# Side-chain replacements in a minibinder against dTTP/UTP pyrophosphatase

The target is dTTP/UTP pyrophosphatase from Lentisphaerota.

Target sequence: MKKLPAVLASASPRRQDLLRRAGIPFQVFVPNVNETVRPGAFYRETALENALLKAEGAALVFPDAVVIGADTVIELDGEILGKPRDEQDAFHMLRRLSGRTHEVVTGVAVLVKNGNIRIRFADGTKVTFKTLTDEVIRAYLKQVNVLDKAGAYGIQECGDRLLDHLEGSVNNVIGLPVERLSETLRLNALA

Starting binder sequence: SKREILRKIMAMEDAVFIILAAIDEAKDLSEELKEAKKKAEKLYLKLDEAYNIILAALKEEEAQ

Predicted structure:
Amino acid sequence: MKKLPAVLASASPRRQDLLRRAGIPFQVFVPNVNETVRPGAFYRETALENALLKAEGAALVFPDAVVIGADTVIELDGEILGKPRDEQDAFHMLRRLSGRTHEVVTGVAVLVKNGNIRIRFADGTKVTFKTLTDEVIRAYLKQVNVLDKAGAYGIQECGDRLLDHLEGSVNNVIGLPVERLSETLRLNALA
Amino acid sequence: SKREILRKIMAMEDAVFIILAAIDEAKDLSEELKEAKKKAEKLYLKLDEAYNIILAALKEEEAQ
């Protein structure tokens, strides 16, 4: 049976690469939407709402396609860590993460507007950092531009410097839990 | 089947988010609504744990 075409509602090169490596043919369409963090909202809800907002925007343009939206948040102590405002903020974020376990959650929305398909899920990975000295943090910040990265780090640039271990999908931390996404597509006869 | 169980868990997770959205529409959360919200959040996380257990078992089966 012929599968519906897919549309990824994300400009992220990492998400595009992950979806391609999962063997899912797609085109990109990035809708103009305003992401939000509602004060007091459950962090998995925030990721899902933003993923859905992106997918809905693309589904208006491609109503017969399988539209995939995604949004990634980092949670520590019940708080969502956003992008650092400047390098000093990035330093403080990394000190907060030092020696602790935080959660990276990616919300995923899968829509077929004209097929009345509206699926969403959130996938989480627990990320444990080494105990970081101020020297390690400063060295990392000199080598990696983190101002566009939630939590002031990128997993692909962490290496052994920051990361102690992960529990869950590393692809989820990169930006798209393709393992759960692929299964979700199969469960719903979309792949 | 394990796939059917996964589908049911996802439906339950979605229902929990509907409940959370409804609670969040209250202008001022009473102590009862705050407690219910916390319990709903814990329920979601427990459903997700169950999902991952079943998914791992399914992937192991298919690898054989």
């Amino acid at each position: 049976m012929k599968k519906l075409p897919a549309v990824l509602a994300s400009a992220s090169p990492r998400r595009q690469d992950l979806l391609r490596r999962a063997g899912i043919p797609f085109q990109v369409f990035v809708p103009n939407v305003n992401e939000t963090v509602r004060p007091g909202a459950f962090y998995r809800e925030t990721a899902l709402e933003n993923a859905l907002l992106k997918a809905e925007g693309a589904a208006l343009v491609f109503p017969d396609a399988v539209v995939i939206g995604a949004d990634t948040v980092i949670e520590l102590d019940g708080e969502i860590l956003g992008k650092p405002r400047d390098e000093q903020d990035a330093f403080h974020m990394l000190r907060r993460l030092s020696g602790r376990t935080h959660e990276v959650v990616t919300g995923v929305a899968v829509l077929v507007k004209n097929g009345n398909i509206r699926i969403r899920f959130a996938d989480g990975t627990k990320v444990t950092f080494k105990t970081l000295t101020d020297e390690v943090i400063r060295a990392y910040l000199k080598q990696v531009n983190v101002l566009d990265k939630a939590g002031a780090y990128g997993i692909q640039e962490c290496g052994d410097r920051l990361l102690d271990h992960l529990e869950g999908s590393v692809n989820n931390v990169i930006g798209l839990p393709v393992e759960r996404l692929s299964e979700t597509l199969r469960l719903n006869a979309l792949a | 089947s394990k796939r059917e169980i996964l589908r049911k868990i996802m439906a339950m997770e979605d229902a929990v988010f509907i409940i959370l959205a409804a609670i969040d529409e209250a202008k001022d959360l009473s102590e009862e609504l705050k407690e219910a919200k916390k319990k709903a959040e814990k329920l979601y996380l427990k459903l997700d744990e169950a999902y991952n257990i079943i998914l791992a078992a399914l992937k192991e089966e298919e690898a054989q």

Every structure and binding outcome described here is predicted by computation rather than measured.

## 1. L55->F

The replacement L55->F, in the binder's second helix, is predicted to strengthen binding. Leucine rests against target E183 alone, whereas the larger aromatic ring also reaches E179 and R180, probably covering the nonpolar stems of these charged side chains. Binder K59 also gains a salt bridge to target E183. The mutant becomes the incumbent, the design on which further replacements are made.

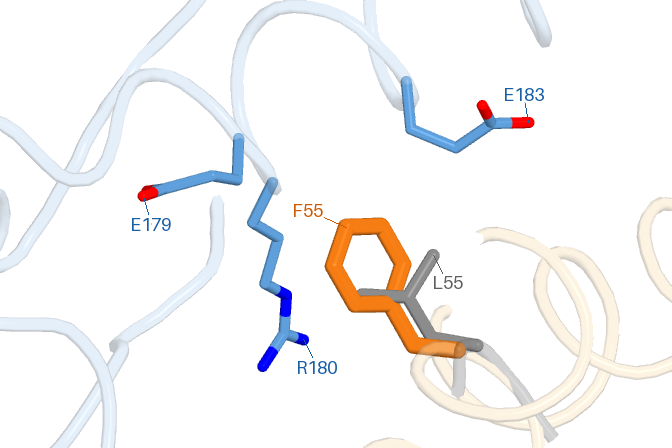
L55->F beside target E179, R180 and E183, with the old side chain gray, the new one orange and target residues blue. In every panel, a dashed line is a polar contact in that particular model; a bond that most other predictions lack is treated as absent in the text.

## 2. R7->K, A21->V and D48->E

With R7->K and A21->V in the first helix and D48->E in the second, the modelled interface improves. The longer E48 keeps the salt bridge to target R44 and now lies against it, but gives up target R180. K7 loses a hydrogen bond to the backbone of target L187, and position 21 stays peripheral. Their contributions cannot be separated here, and all three are carried forward.

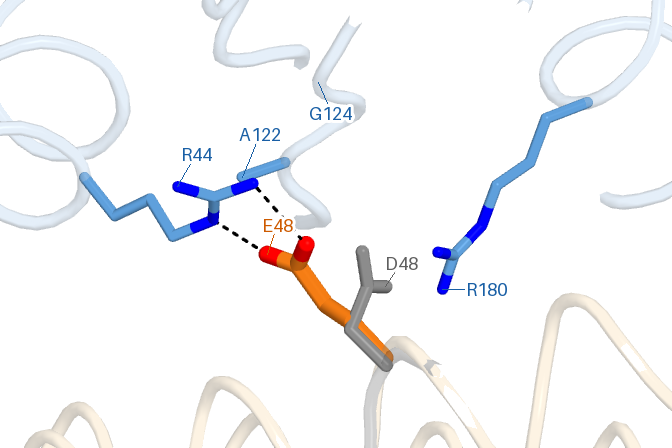
D48->E with target R44, A122, G124 and R180.

## 3. M10->E and I18->D

Together, M10->E and I18->D in the first helix are expected to enhance affinity. Methionine lies against target F121 and T184; glutamate contacts I119 and T184, forms a salt bridge with R180 and hydrogen-bonds to T184 and N188. Where I18 only grazes target R120, D18 pairs with both R118 and R120. Either acid plausibly suits this arginine-rich surface, and both enter the incumbent.

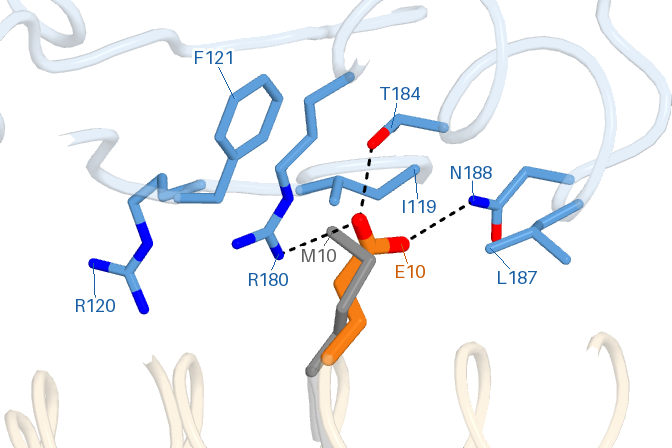
M10->E among target I119, F121, R180, T184 and N188.

## 4. R3->N, E10->R and D24->E

The mutant combining R3->N, E10->R and D24->E, all in the first helix, is expected to be a much weaker binder. N3 loses the salt bridge to target E183. R10 touches target F121 but abandons the polar bonds to R180, T184 and N188, while E24 still pairs with target R38. The lost charge pairs are likely causes, though neither is tested alone. The incumbent stays.

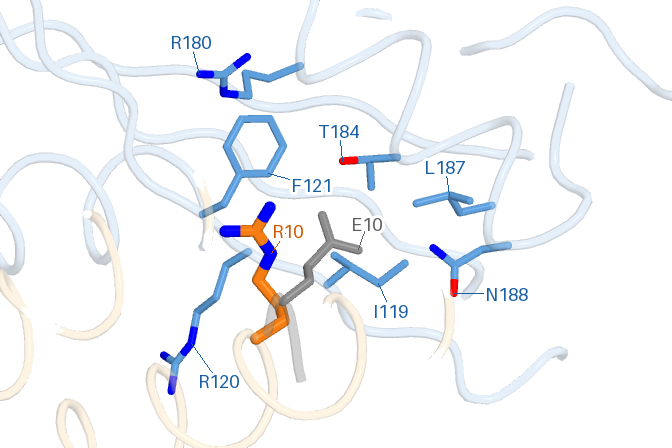
E10->R with target F121, R180, T184 and N188.

## 5. E10->W, D24->E and E41->I

Introducing E10->W, D24->E and E41->I is predicted to weaken binding. Tryptophan retains contact with target I119 and hydrogen-bonds to the R120 backbone, but cannot supply a charge to pair with R180. E24 keeps target R38 as a partner, and I41, in the second helix, keeps target F42. Any of the three may contribute, and none is retained.

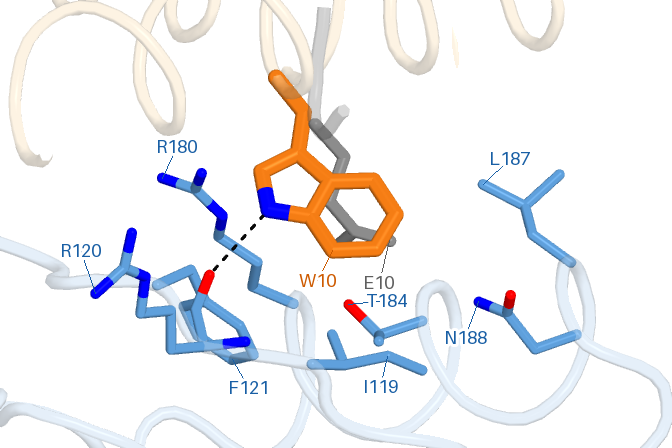
E10->W near target I119, R120 and R180.

## 6. L6->F, E10->F and D14->A

The first-helix replacements L6->F, E10->F and D14->A are expected to reduce affinity sharply. The mutant cannot be placed reliably on the target, so its contacts are unknown. In the incumbent, L6 only skims the target, whereas E10 and D14 pair with target R180 and R120, respectively. Removing both acids may leave the helix poorly anchored. The incumbent is kept.

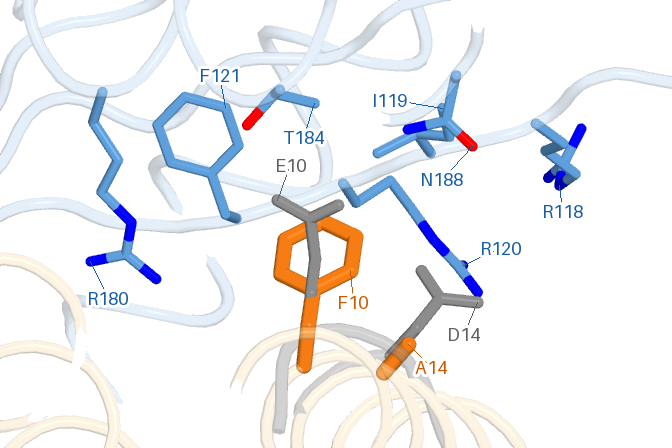
E10->F and D14->A with target R120, R180, T184 and N188.

## 7. V21->K

V21->K leaves predicted binding essentially unchanged. Valine brushes target E45 and E49, and lysine only brushes E45, forming no salt bridge despite its complementary charge. The position appears too peripheral to matter much, and valine remains.

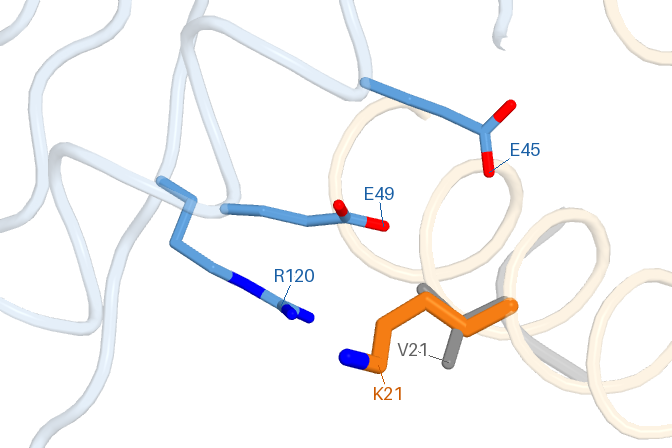
V21->K beside target E45, E49 and R120.

## 8. E41->L

With E41->L, the modelled interface deteriorates. Leucine preserves contact with target F42 and removes a negative charge near target E45, which might seem helpful. However, binder L20 and Y44 both lose contact with target F42, and Y44 also leaves target L48. The cost may therefore lie in disturbed neighbouring packing. E41 is retained.

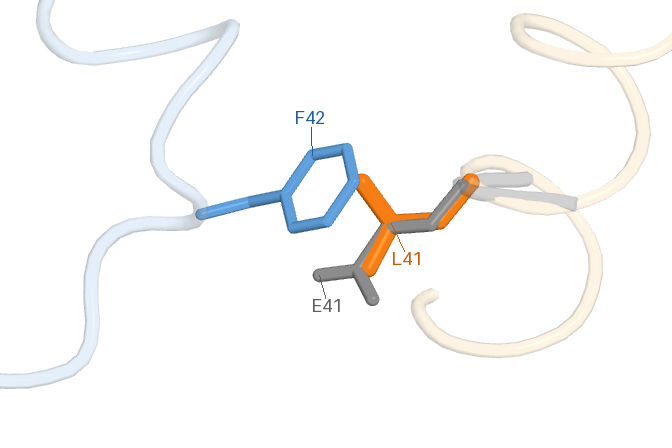
E41->L against target F42.

## 9. D24->N

D24->N is expected to make little difference to affinity. Aspartate pairs with target R38 but sits near the acidic E45 and E49; neutral asparagine instead hydrogen-bonds to target E45. The lost attraction may be offset by the new bond and reduced repulsion. The incumbent keeps D24.

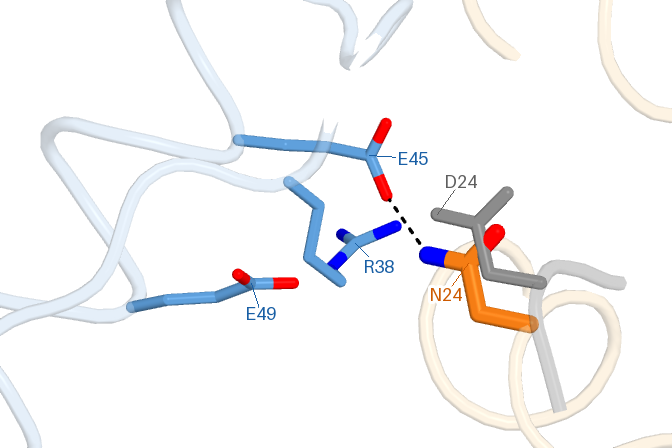
D24->N with target R38, E45 and E49.

## 10. K7->A, L20->D and E48->G

Combining K7->A, L20->D and E48->G is predicted to weaken binding greatly. No dependable bound arrangement emerges, so only the old contacts offer clues. In the incumbent, K7 hydrogen-bonds to the backbone of target L187, L20 lies against target F42, and E48 pairs with target R44. The mutant removes all these side chains, and glycine may also destabilize the second helix. It is set aside.

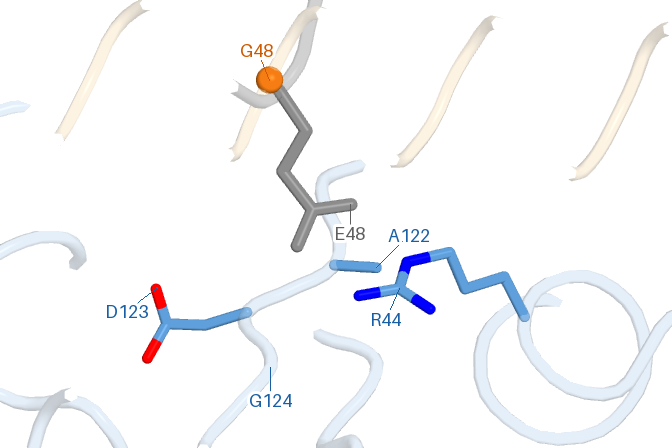
E48->G, with the mutant superimposed on the earlier design's pose, near target R44, A122, D123 and G124.

## 11. E48->D

Restoring the starting residue through E48->D is expected to give a weaker binder. Aspartate forms salt bridges with target R44 and R180 but no longer rests against R44. Meanwhile, binder E10 loses target I119 and N188, and binder D14 loses its hydrogen bond to the target R120 backbone. The longer glutamate, which stays, apparently lets both helices sit better, outweighing an added salt bridge.

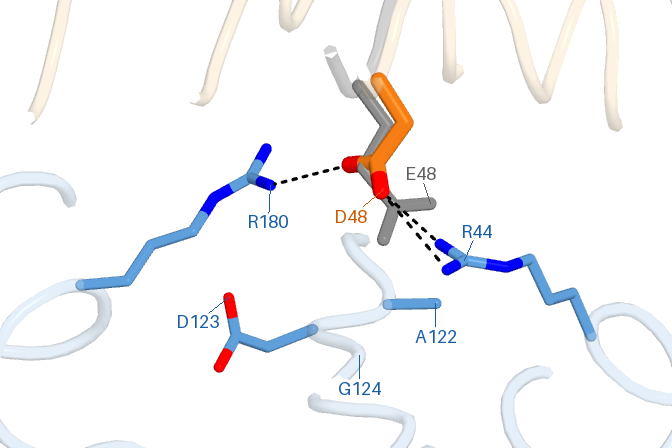
E48->D with target R44, D123 and R180.

## 12. V21->L

After V21->L, the modelled interface is about as favorable as before. Leucine reaches far enough to lie against target E49, yet brings no evident benefit, again suggesting a tolerant edge position. The incumbent is unchanged.

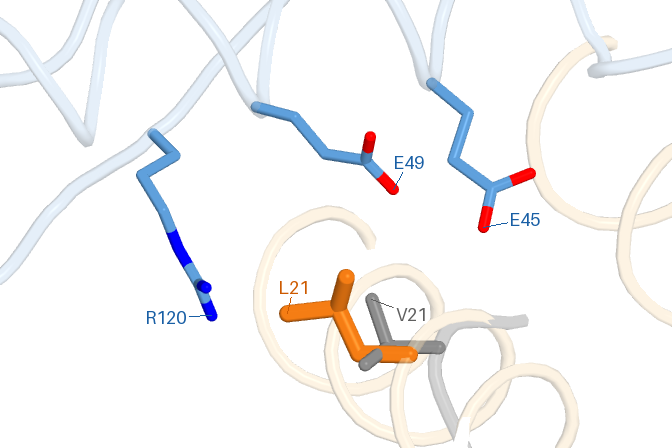
V21->L near target E45, E49 and R120.

## 13. L20->I

L20->I is expected to reduce affinity. Both isomers contact target F42, but binder F17 loses its packing against target E49. Branching closer to the backbone may shift the local fit, although the contacts explain this only partly. Leucine stays.

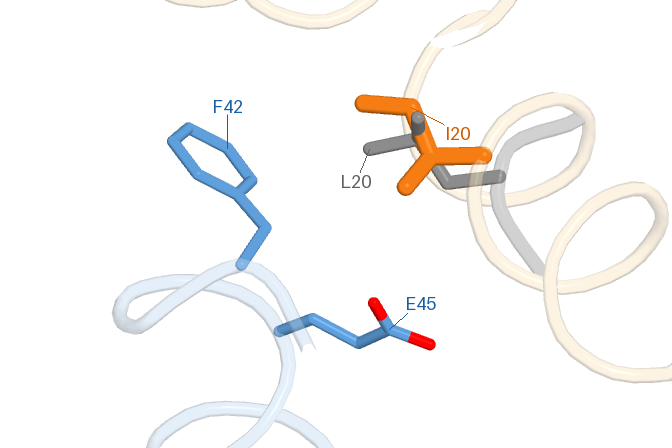
L20->I beside target F42 and E45.

## 14. K37->D

With K37->D in the second helix, the modelled interface deteriorates markedly. Lysine forms a salt bridge with target E45, whereas aspartate confronts it with a like charge. Binder D24 and E41 already lie near that target glutamate, so the reversal probably removes a counterweight from an acidic cluster. K37 is kept.

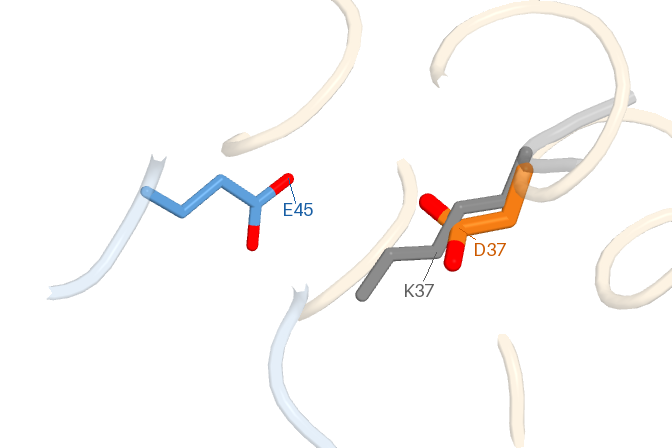
K37->D opposite target E45.

## 15. N52->I

N52->I, also in the second helix, is predicted to weaken binding substantially. Asparagine only grazes target D123, and isoleucine makes no lasting contact, so local interactions do not explain the result. Elsewhere, binder R3, K7 and E10 lose contacts with target R186, L187 and I119, respectively, while binder E48 approaches target D123 and R180. This suggests a shift of the whole binder. N52 remains.

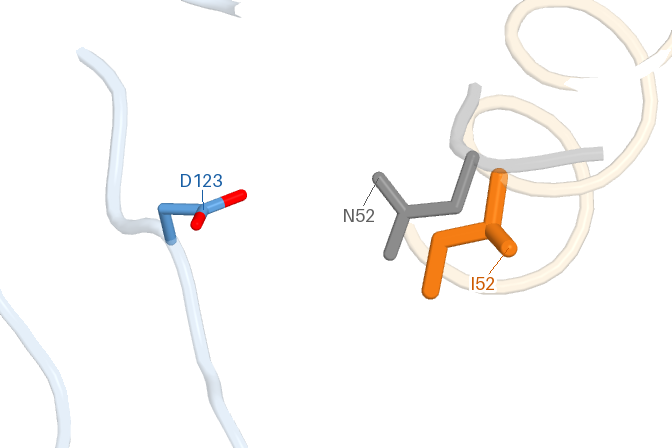
N52->I near target D123.

## 16. D14->N

The D14->N mutant is expected to be a stronger binder. Asparagine gives up the salt bridge to target R120, but still hydrogen-bonds to its backbone, also bonds to its side chain, and packs against both I119 and R120. An amide can donate as well as accept hydrogen bonds, which may suit this target strand better than a carboxylate does. The replacement is adopted.

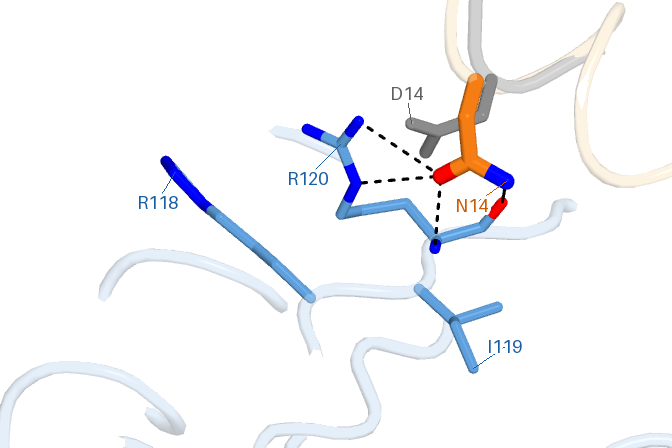
D14->N with target R118, I119 and R120.

## The resulting design and what the target favors

The best design overall carries R7->K, M10->E, D14->N, I18->D, A21->V, D48->E and L55->F. It is predicted to bind far more strongly than the starting design, and its interface is modelled with confidence.

Final binder sequence: SKREILKKIEAMENAVFDILVAIDEAKDLSEELKEAKKKAEKLYLKLEEAYNIIFAALKEEEAQ

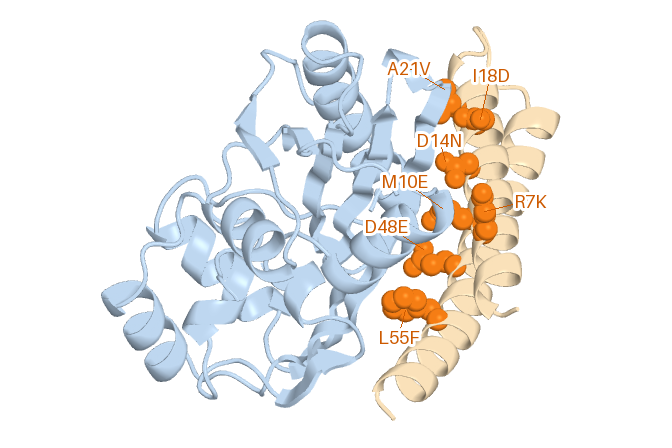
The whole final complex, with the target pale blue, the binder pale orange and side chains that differ from the start as orange spheres.

On the binder's first helix, the predictions favor acids facing target arginines: E10 and E13 toward R180, and D18 toward R120, although none is tested alone. Position 14 does better with an amide against the target strand. Binder R3 pairs with target E183, while binder F17 and L20 supply nonpolar packing around target L48 and F42, with leucine preferred to isoleucine at 20.

On the second helix, the predictions favor a positive residue at 37 for target E45, glutamate over aspartate at 48 for target R44, and an aromatic ring at 55 across target E179, R180 and E183. Binder Y44, L45 and Y51 add packing but are never varied. Position 21 tolerates lysine or leucine, and position 24 tolerates asparagine.

The predictions disfavor an acid at binder position 37, combinations that remove E10, and the hydrophobic replacements tried at 41 and 52, where the modelled losses extend beyond the replaced side chain.